# Side-chain swaps in a nanobody against a DUF3343 protein

Target, a bacterial DUF3343 domain-containing protein (possibly one domain of it): MESNVLYLFKNTRAVILAQKSIIKLNLKCLIIPVPRTISSECGMCIETKKSNEELIDKTLDELGIYYHKK

Starting nanobody: QVQLQESGGGLVQAGGSLRLSCAASGHTDSLLGVGWFRQAPGKEREFVGAISLVYDDTSYADSVKDRFTISRDNAKNTVYLEMNNLKPEDTAVYYCAAAEFLYKEPYPQDLYDYWGQGTQVTVSS

In silico complex, binder last:
């Protein structure tokens, strides 16, 4: 089973923009609540396969979308 | 700016089948997921199932799993709910709903931005 990576964002607008951008790359990504092991605050993040990381990072950086990975 | 319209409801005998349709119009290019919900009289609206418009993944509530199937028509902006082996407890108003992003767990109704007006399904014994 391949490892997943989580992308965390400042707000809901960033999550929406990021997911749509990743979909345009033909990569699978799904929104989940931020796990409590990572943060006690409510919020949403994007789950995707770790193998997608380089292309997603490049794309989000080019779009100027601030993110953290876990 | 998105309109959803359900159709296909009606009266059916227990054990029978029905297919509901959810037609989307307006700015539908922004939609990534469609869910089906239902509400029986005096009860809260509950999740039935959902489909990703991008990945075609489906998910279902345990109470309808193996009896209900969600599919879509690529050409017509239409999502279907095929209901088989219907039971009296399936009697409800059925709603389709649409969201502008994809959740791994699409169960909460809060996730959906657009809603249809509902179609009545009545299952008699």
């Amino acid at each position: 089973m391949e490892s997943n990576v989580l992308y965390l964002f400042k707000n809901t607008r960033a999550v929406i923009l990021a997911q749509k951008s990743i979909i345009k790359l033909n990569l699978k990504c799904l929104i989940i609540p931020v796990p409590r092991t990572i943060s006690s605050e409510c919020g949403m993040c994007i789950e995707t396969k770790k193998s997608n990381e380089e292309l997603i990072d490049k794309t989000l950086d080019e779009l100027g979308i601030y993110y953290h990975k876990k | 700016q998105v309109q959803l319209q359900e159709s296909g409801g009606g009266l059916v005998q227990a054990g029978g089948s029905l297919r509901l349709s959810c037609a989307a119009s307006g700015h539908t290019d922004s939609l990534l997921g469609v869910g089906w919900f239902r509400q029986a009289p005096g009860k809260e609206r509950e999740f039935v199932g959902a489909i990703s418009l991008v990945y075609d993944d489906t998910s279902y509530a345990d109470s309808v799993k193996d009896r209900f199937t969600i599919s879509r028509d690529n050409a017509k902006n239409t999502v279907y709910l095929e209901m088989n082996n219907l039971k009296p407890e399936d009697t409800a108003v059925y709603y389709c709903a649409a969201a502008e992003f994809l959740y791994k767990e699409p169960y909460p109704q809060d996730l959906y931005d657009y809603w249809g007006q509902g179609t009545q399904v009545t299952v008699s014994s």

The site spans a helical face of the target (Thr12, Val15, Ile16, Gln19, Lys20, Ile23), a loop (Leu27 to Cys29) and strand residues (Leu30 to Pro33, Met44, Glu47). The binder approaches through its CDR loops, numbered sequentially along the chain rather than by an antibody scheme. All structures and binding effects here are computational predictions, and none is a laboratory measurement.

## Asp57 to Asn, Leu111 to His

This variant should bind less avidly than the starting design. Asp57 in CDR2 forms a salt bridge with target Lys28, while Leu111 in CDR3 only grazes target Met44. The variant has no reliable pose. Neutral asparagine cannot keep the charge pairing, a plausible cost, though histidine may contribute.

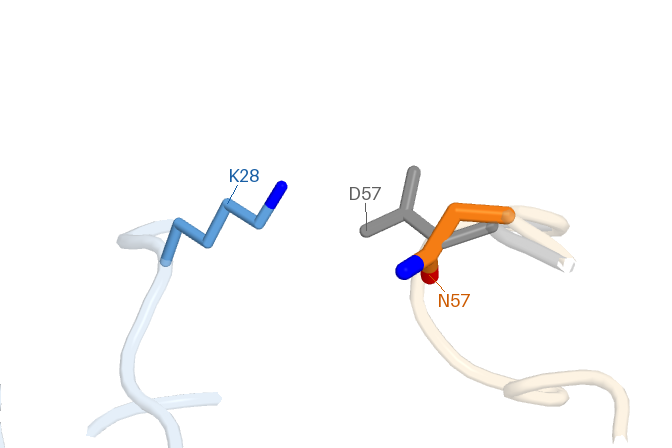
Asp57 to Asn beside target Lys28, with the old side chain gray, the new one orange and target residues blue. Only one of the repeated predictions is pictured each time, with dashes for its possible hydrogen bonds; only those that persist from model to model count as bonds in the text.

## Phe101 to Leu, Tyr103 to Leu

The binder bearing these swaps is predicted to fall far short of the starting design. In CDR3, Phe101 rests against target Ile16 and Ile31, and Tyr103 against Ile31 and Met44. With both rings gone, its placement is uncertain. Leucines are hydrophobic too, but may cover this patch poorly.

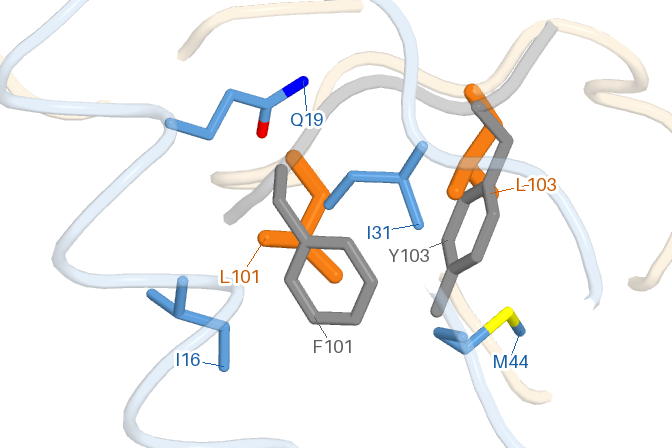
Phe101 to Leu and Tyr103 to Leu, with target Ile16, Gln19, Ile31 and Met44.

## Tyr103 to Val

Computationally, this variant binds unfavorably compared with the starting design. No dependable pose emerges, and a short valine probably cannot span target Ile31 and Met44 as the tyrosine ring does.

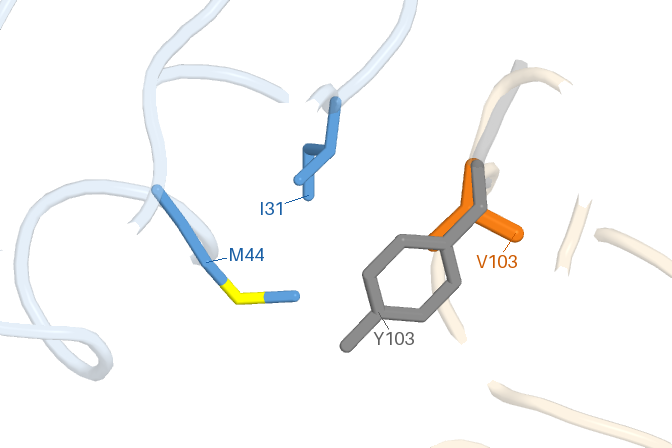
Tyr103 to Val, with target Ile31 and Met44.

## Leu102 to Val, Tyr103 to Trp

These CDR3 swaps leave predicted binding about as it is, and the starting design stays. Binder Val102 keeps leucine's backbone hydrogen bonds to target Gln19 and the Ile31 backbone, and adds packing against Gln19 and Leu30. Trp103 covers Ile31 and Met44 as tyrosine does, suggesting that another large ring can serve here.

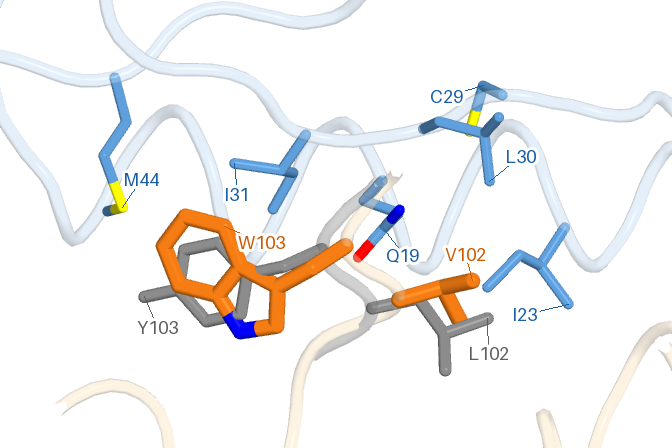
Leu102 to Val and Tyr103 to Trp, with target Gln19, Leu30, Ile31 and Met44.

## Tyr55 to Ile, Lys104 to Tyr

This variant should bind far less avidly than the starting design. Tyr55 in CDR2 hydrogen-bonds to the backbone of target Leu27 and Cys29 and lies against Lys28 and Leu30. Lys104 in CDR3 lies along Leu30 and Ile32, pairs backbones with Ile31 and forms a salt bridge with Glu47. The variant cannot be placed reliably, perhaps because it loses both the hydroxyl at 55 and the charge at 104.

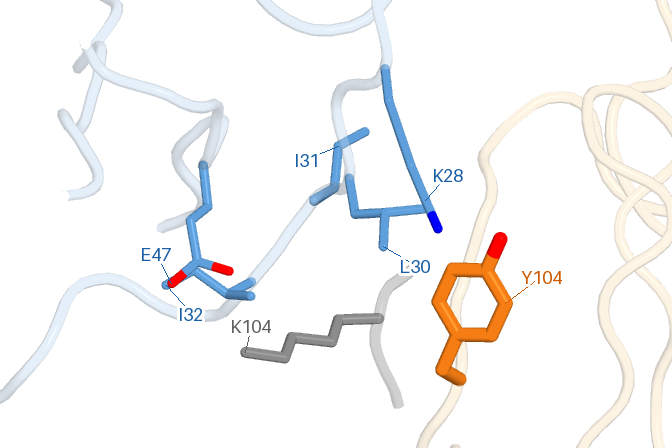
Lys104 to Tyr, with target Leu30, Ile31, Ile32 and Glu47.

## Phe101 to Leu, Asp110 to Gly

The binder bearing this CDR3 pair is expected to underperform the starting design by a wide margin. Phe101 covers target Ile16 and Ile31, whereas Asp110 has no lasting contact. The new pose is uncertain. Leucine may fit the patch poorly, or glycine may loosen the loop.

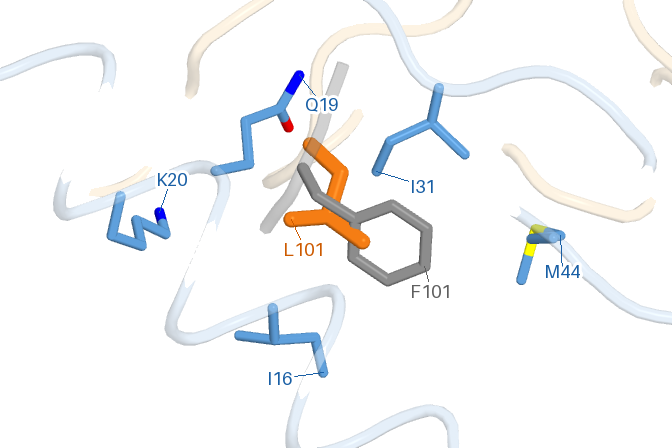
Phe101 to Leu, with target Ile16, Gln19 and Ile31.

## Leu32 to Arg, Leu102 to Phe

Computationally, this variant binds very unfavorably compared with the starting design. Leu32 in CDR1 brushes target Gln19 and Ile23, and Leu102 hydrogen-bonds through its backbone to Gln19 and Ile31. No convincing pose remains. Either bulkier side chain could crowd the helix and disturb those bonds.

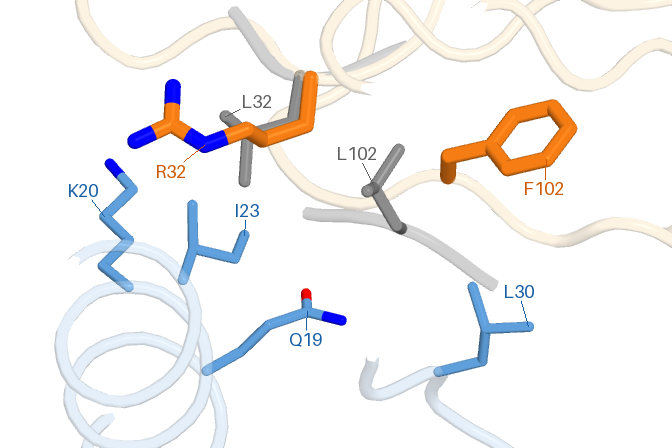
Leu32 to Arg and Leu102 to Phe, with target Gln19, Lys20, Ile23 and Leu30.

## Leu111 to Tyr

This CDR3 swap strengthens predicted binding, and the variant becomes the best design so far. Where leucine scarcely reaches target Met44, tyrosine packs against it. Methionine's polarizable side chain is a good partner for aromatic rings, which likely explains the gain.

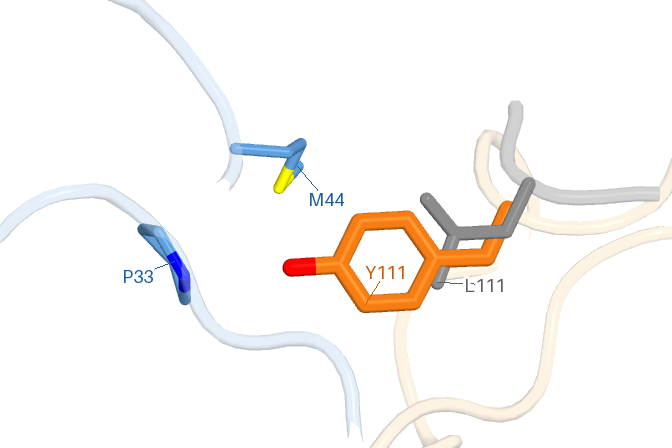
Leu111 to Tyr, with target Pro33 and Met44.

## Ser30 to Thr, Tyr55 to Arg

This variant should bind much less avidly than the best design so far. Ser30 in CDR1 only skims target Lys20, while Tyr55 bonds to the backbone of Leu27 and Cys29. The pose becomes unreliable. Arginine is the likelier cause, since it removes the ring and brings positive charge near target Lys28.

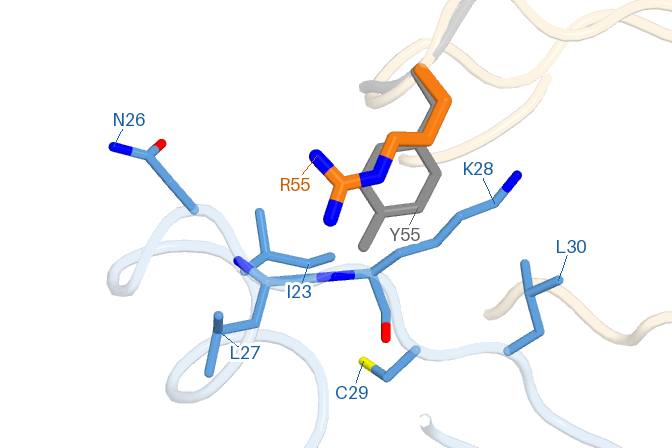
Tyr55 to Arg, with target Leu27, Lys28, Cys29 and Leu30.

## Phe101 to Met, Leu102 to Ile

The binder bearing these CDR3 swaps is predicted to outperform the best design so far by a large margin, and both carry forward alongside Tyr111. Phe101 at this stage touches target Thr12, Ile16 and Ile31, and methionine keeps the last two. Ile102 retains the backbone bonds to Gln19 and Ile31 and adds packing on Gln19.

Flexible methionine may settle better on the patch, and beta-branched isoleucine favors the extended backbone needed for strand pairing. Neither swap is isolated, and the modest contact changes do not explain so large a gain.

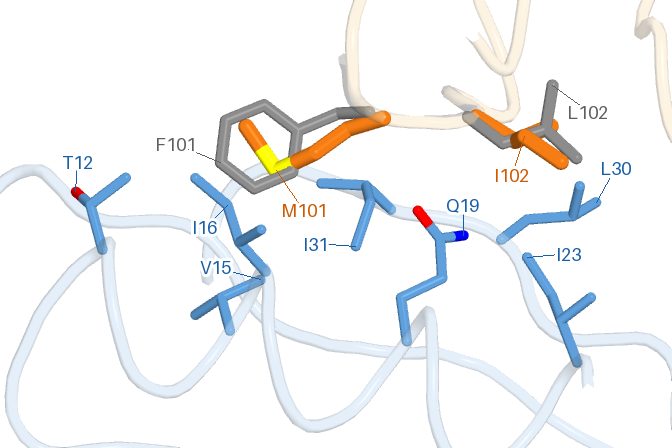
Phe101 to Met and Leu102 to Ile, with target Thr12, Ile16, Gln19 and Ile31.

## Tyr55 to Glu, Tyr103 to Phe

Computationally, this variant compares very poorly with the best design so far. Binder Tyr55 grips the target's Leu27 to Leu30 stretch, and Tyr103 covers Ile31 and Met44. The variant finds no trustworthy pose. Phenylalanine keeps a ring at 103, so suspicion falls mainly on glutamate, which lacks tyrosine's flat surface and hydrogen-bond donor.

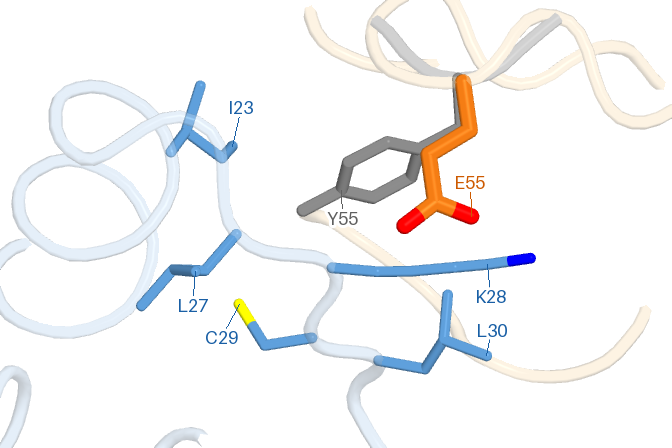
Tyr55 to Glu, with target Leu27, Lys28, Cys29 and Leu30.

## Glu100 to Val, Tyr103 to Leu

These CDR3 swaps sharply weaken predicted binding relative to the best design so far. Glu100 has only a glancing contact with target Lys20, while Tyr103 packs against Ile31 and Met44. The pose is uncertain. Losing the ring is a plausible cause, but valine's own effect cannot be separated out.

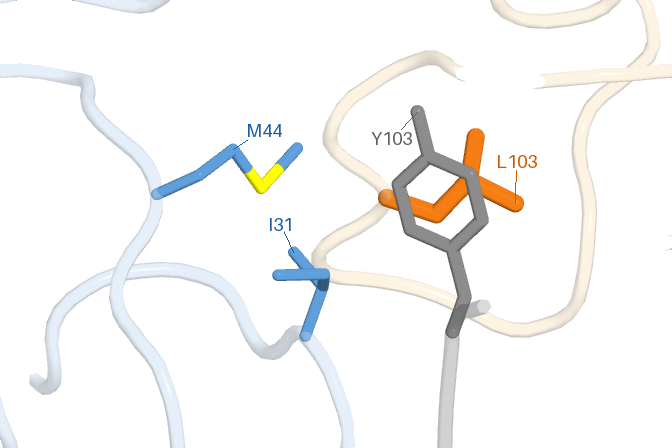
Tyr103 to Leu, with target Ile31 and Met44.

## Tyr103 to Leu

This variant should bind far less avidly than the best design so far. It too lacks a reliable pose, so leucine alone could account for both earlier losses that included it. Together with the valine result, this suggests that target Ile31 and Met44 need a broad ring at binder position 103.

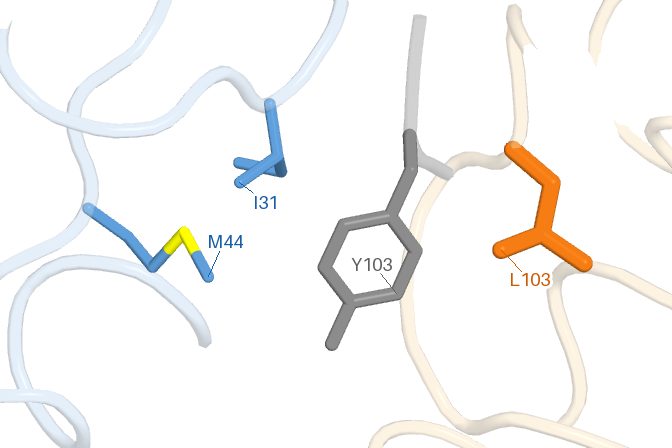
Tyr103 to Leu, shown beside target Ile31 and Met44.

## Tyr103 to Trp, Lys104 to Thr

The binder bearing this pair is predicted to trail the best design so far badly. Tyr103 covers target Ile31 and Met44, and Lys104 reaches along Leu30 and Ile32 to Glu47. No clear pose results. Tryptophan is tolerated in an earlier background, so the likelier cause is threonine, which is short and cannot form the salt bridge.

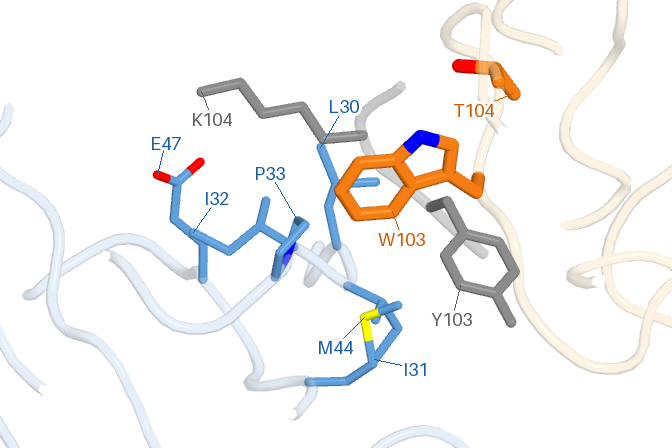
Tyr103 to Trp and Lys104 to Thr, with target Leu30, Ile31, Ile32, Met44 and Glu47.

## Met101 to Thr, Lys104 to His

Computationally, this variant binds very unfavorably compared with the best design so far. Binder Met101 lies on target Ile16 and Ile31, and Lys104 pairs with Glu47. The variant's placement is doubtful. Threonine offers less hydrophobic surface and histidine is mostly uncharged, so either could be responsible.

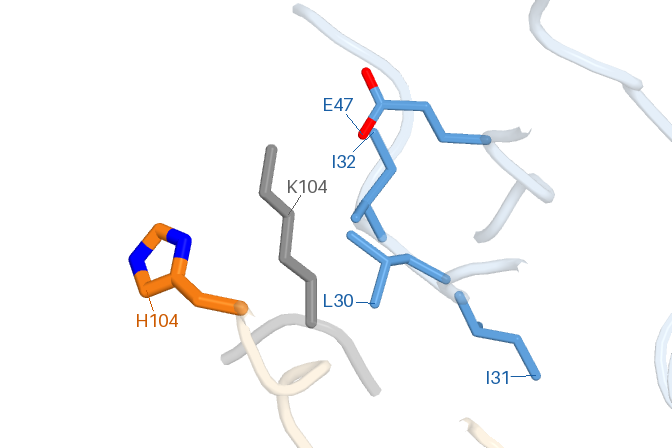
Lys104 to His, with target Leu30, Ile31, Ile32 and Glu47.

## Gly33 to Gln, Glu100 to Val

These swaps strengthen predicted binding, and both join the best design so far. Binder position 33 in CDR1 makes no steady contact as either glycine or glutamine. In CDR3, Val100 trades glutamate's faint contact with target Lys20 for packing on Ile16. That hydrophobic contact may drive the gain, although glutamine could help by shaping the loops. Valine's earlier appearance in a losing variant probably reflects the accompanying Leu103.

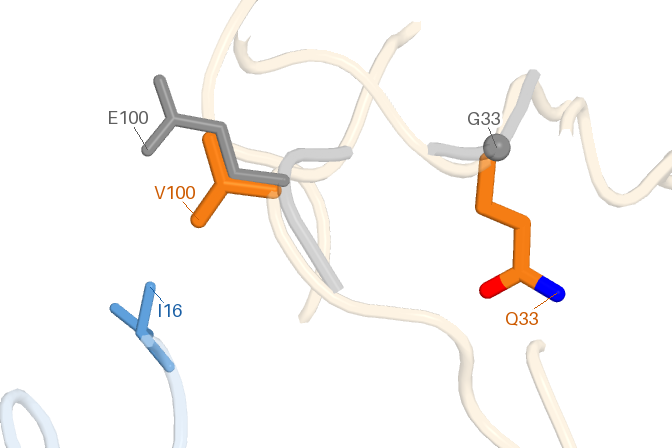
Gly33 to Gln and Glu100 to Val, with target Ile16.

## Leu32 to Tyr

This variant should bind much less avidly than the best design so far. Binder Leu32 in CDR1 now packs against target Ile23, and with tyrosine there the pose is unreliable. The space beside the helix may be too tight for a larger residue, which also fits the arginine variant.

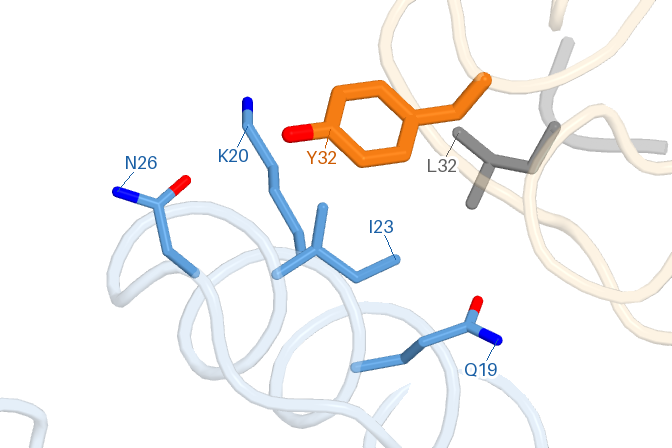
Leu32 to Tyr, with target Gln19, Lys20 and Ile23.

## Tyr55 to Thr

The binder bearing this CDR2 swap is expected to fall well below the best design so far. Tyr55 hydrogen-bonds to the backbone of target Leu27 and Cys29 and rests against Leu27, Lys28 and Leu30. Threonine gives no dependable pose. It keeps a hydroxyl but probably lacks the reach and surface, and this isolated loss suggests that replacing Tyr55 also hurts the isoleucine, arginine and glutamate variants.

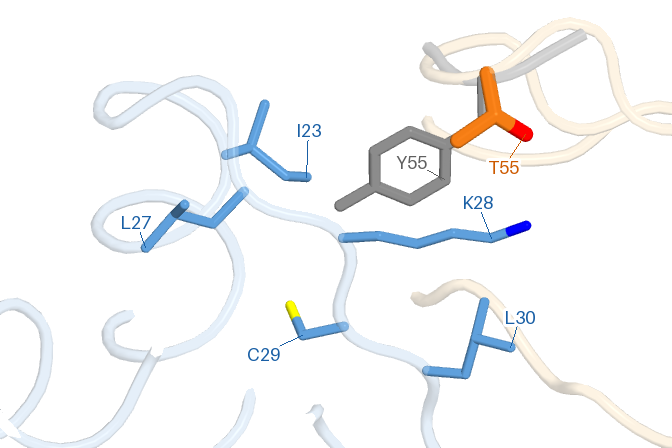
Tyr55 to Thr, with target Leu27, Lys28, Cys29 and Leu30.

## The resulting design

The overall best carries Gly33 to Gln, Glu100 to Val, Phe101 to Met, Leu102 to Ile and Leu111 to Tyr. It is predicted to bind far better than the start, with a confidently modelled interface.

Final sequence: QVQLQESGGGLVQAGGSLRLSCAASGHTDSLLQVGWFRQAPGKEREFVGAISLVYDDTSYADSVKDRFTISRDNAKNTVYLEMNNLKPEDTAVYYCAAAVMIYKEPYPQDYYDYWGQGTQVTVSS

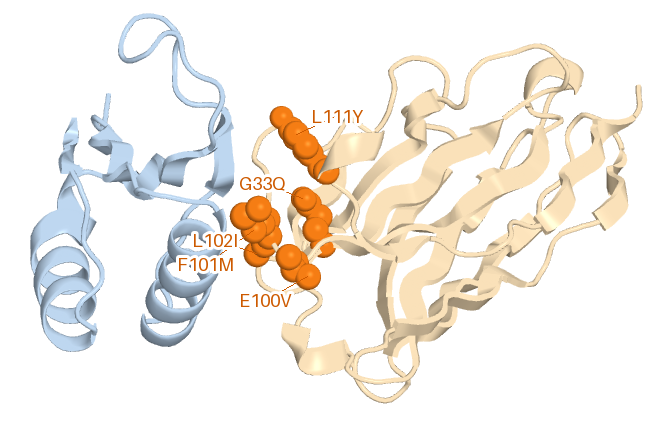
The whole final complex, with the target pale blue, the binder pale orange and side chains that differ from the start as orange spheres.

## What this target wants from a binder

The predictions favor a CDR3 that pairs backbones with target Ile31 through binder positions 102 and 104 and covers the surrounding hydrophobic surface. Binder Val100 meets Ile16, Met101 lies across Val15, Ile16 and Ile31, and Ile102 rests against Gln19, although each is supported only as part of a paired swap. Large aromatic side chains at binder 103 and 111 suit target Met44.

At the edges, the predictions favor binder Tyr55 against the target loop, and Leu32 and Val54 against Ile23. They also favor keeping both salt bridges, binder Lys104 with target Glu47 and binder Asp57 with target Lys28, though neither is tested alone.

The clearest things to avoid in the binder are leucine or valine at 103, replacement of Tyr55 and extra bulk at 32. Leucine or threonine at 101 and phenylalanine at 102 also look unfavorable, but appear only alongside other swaps.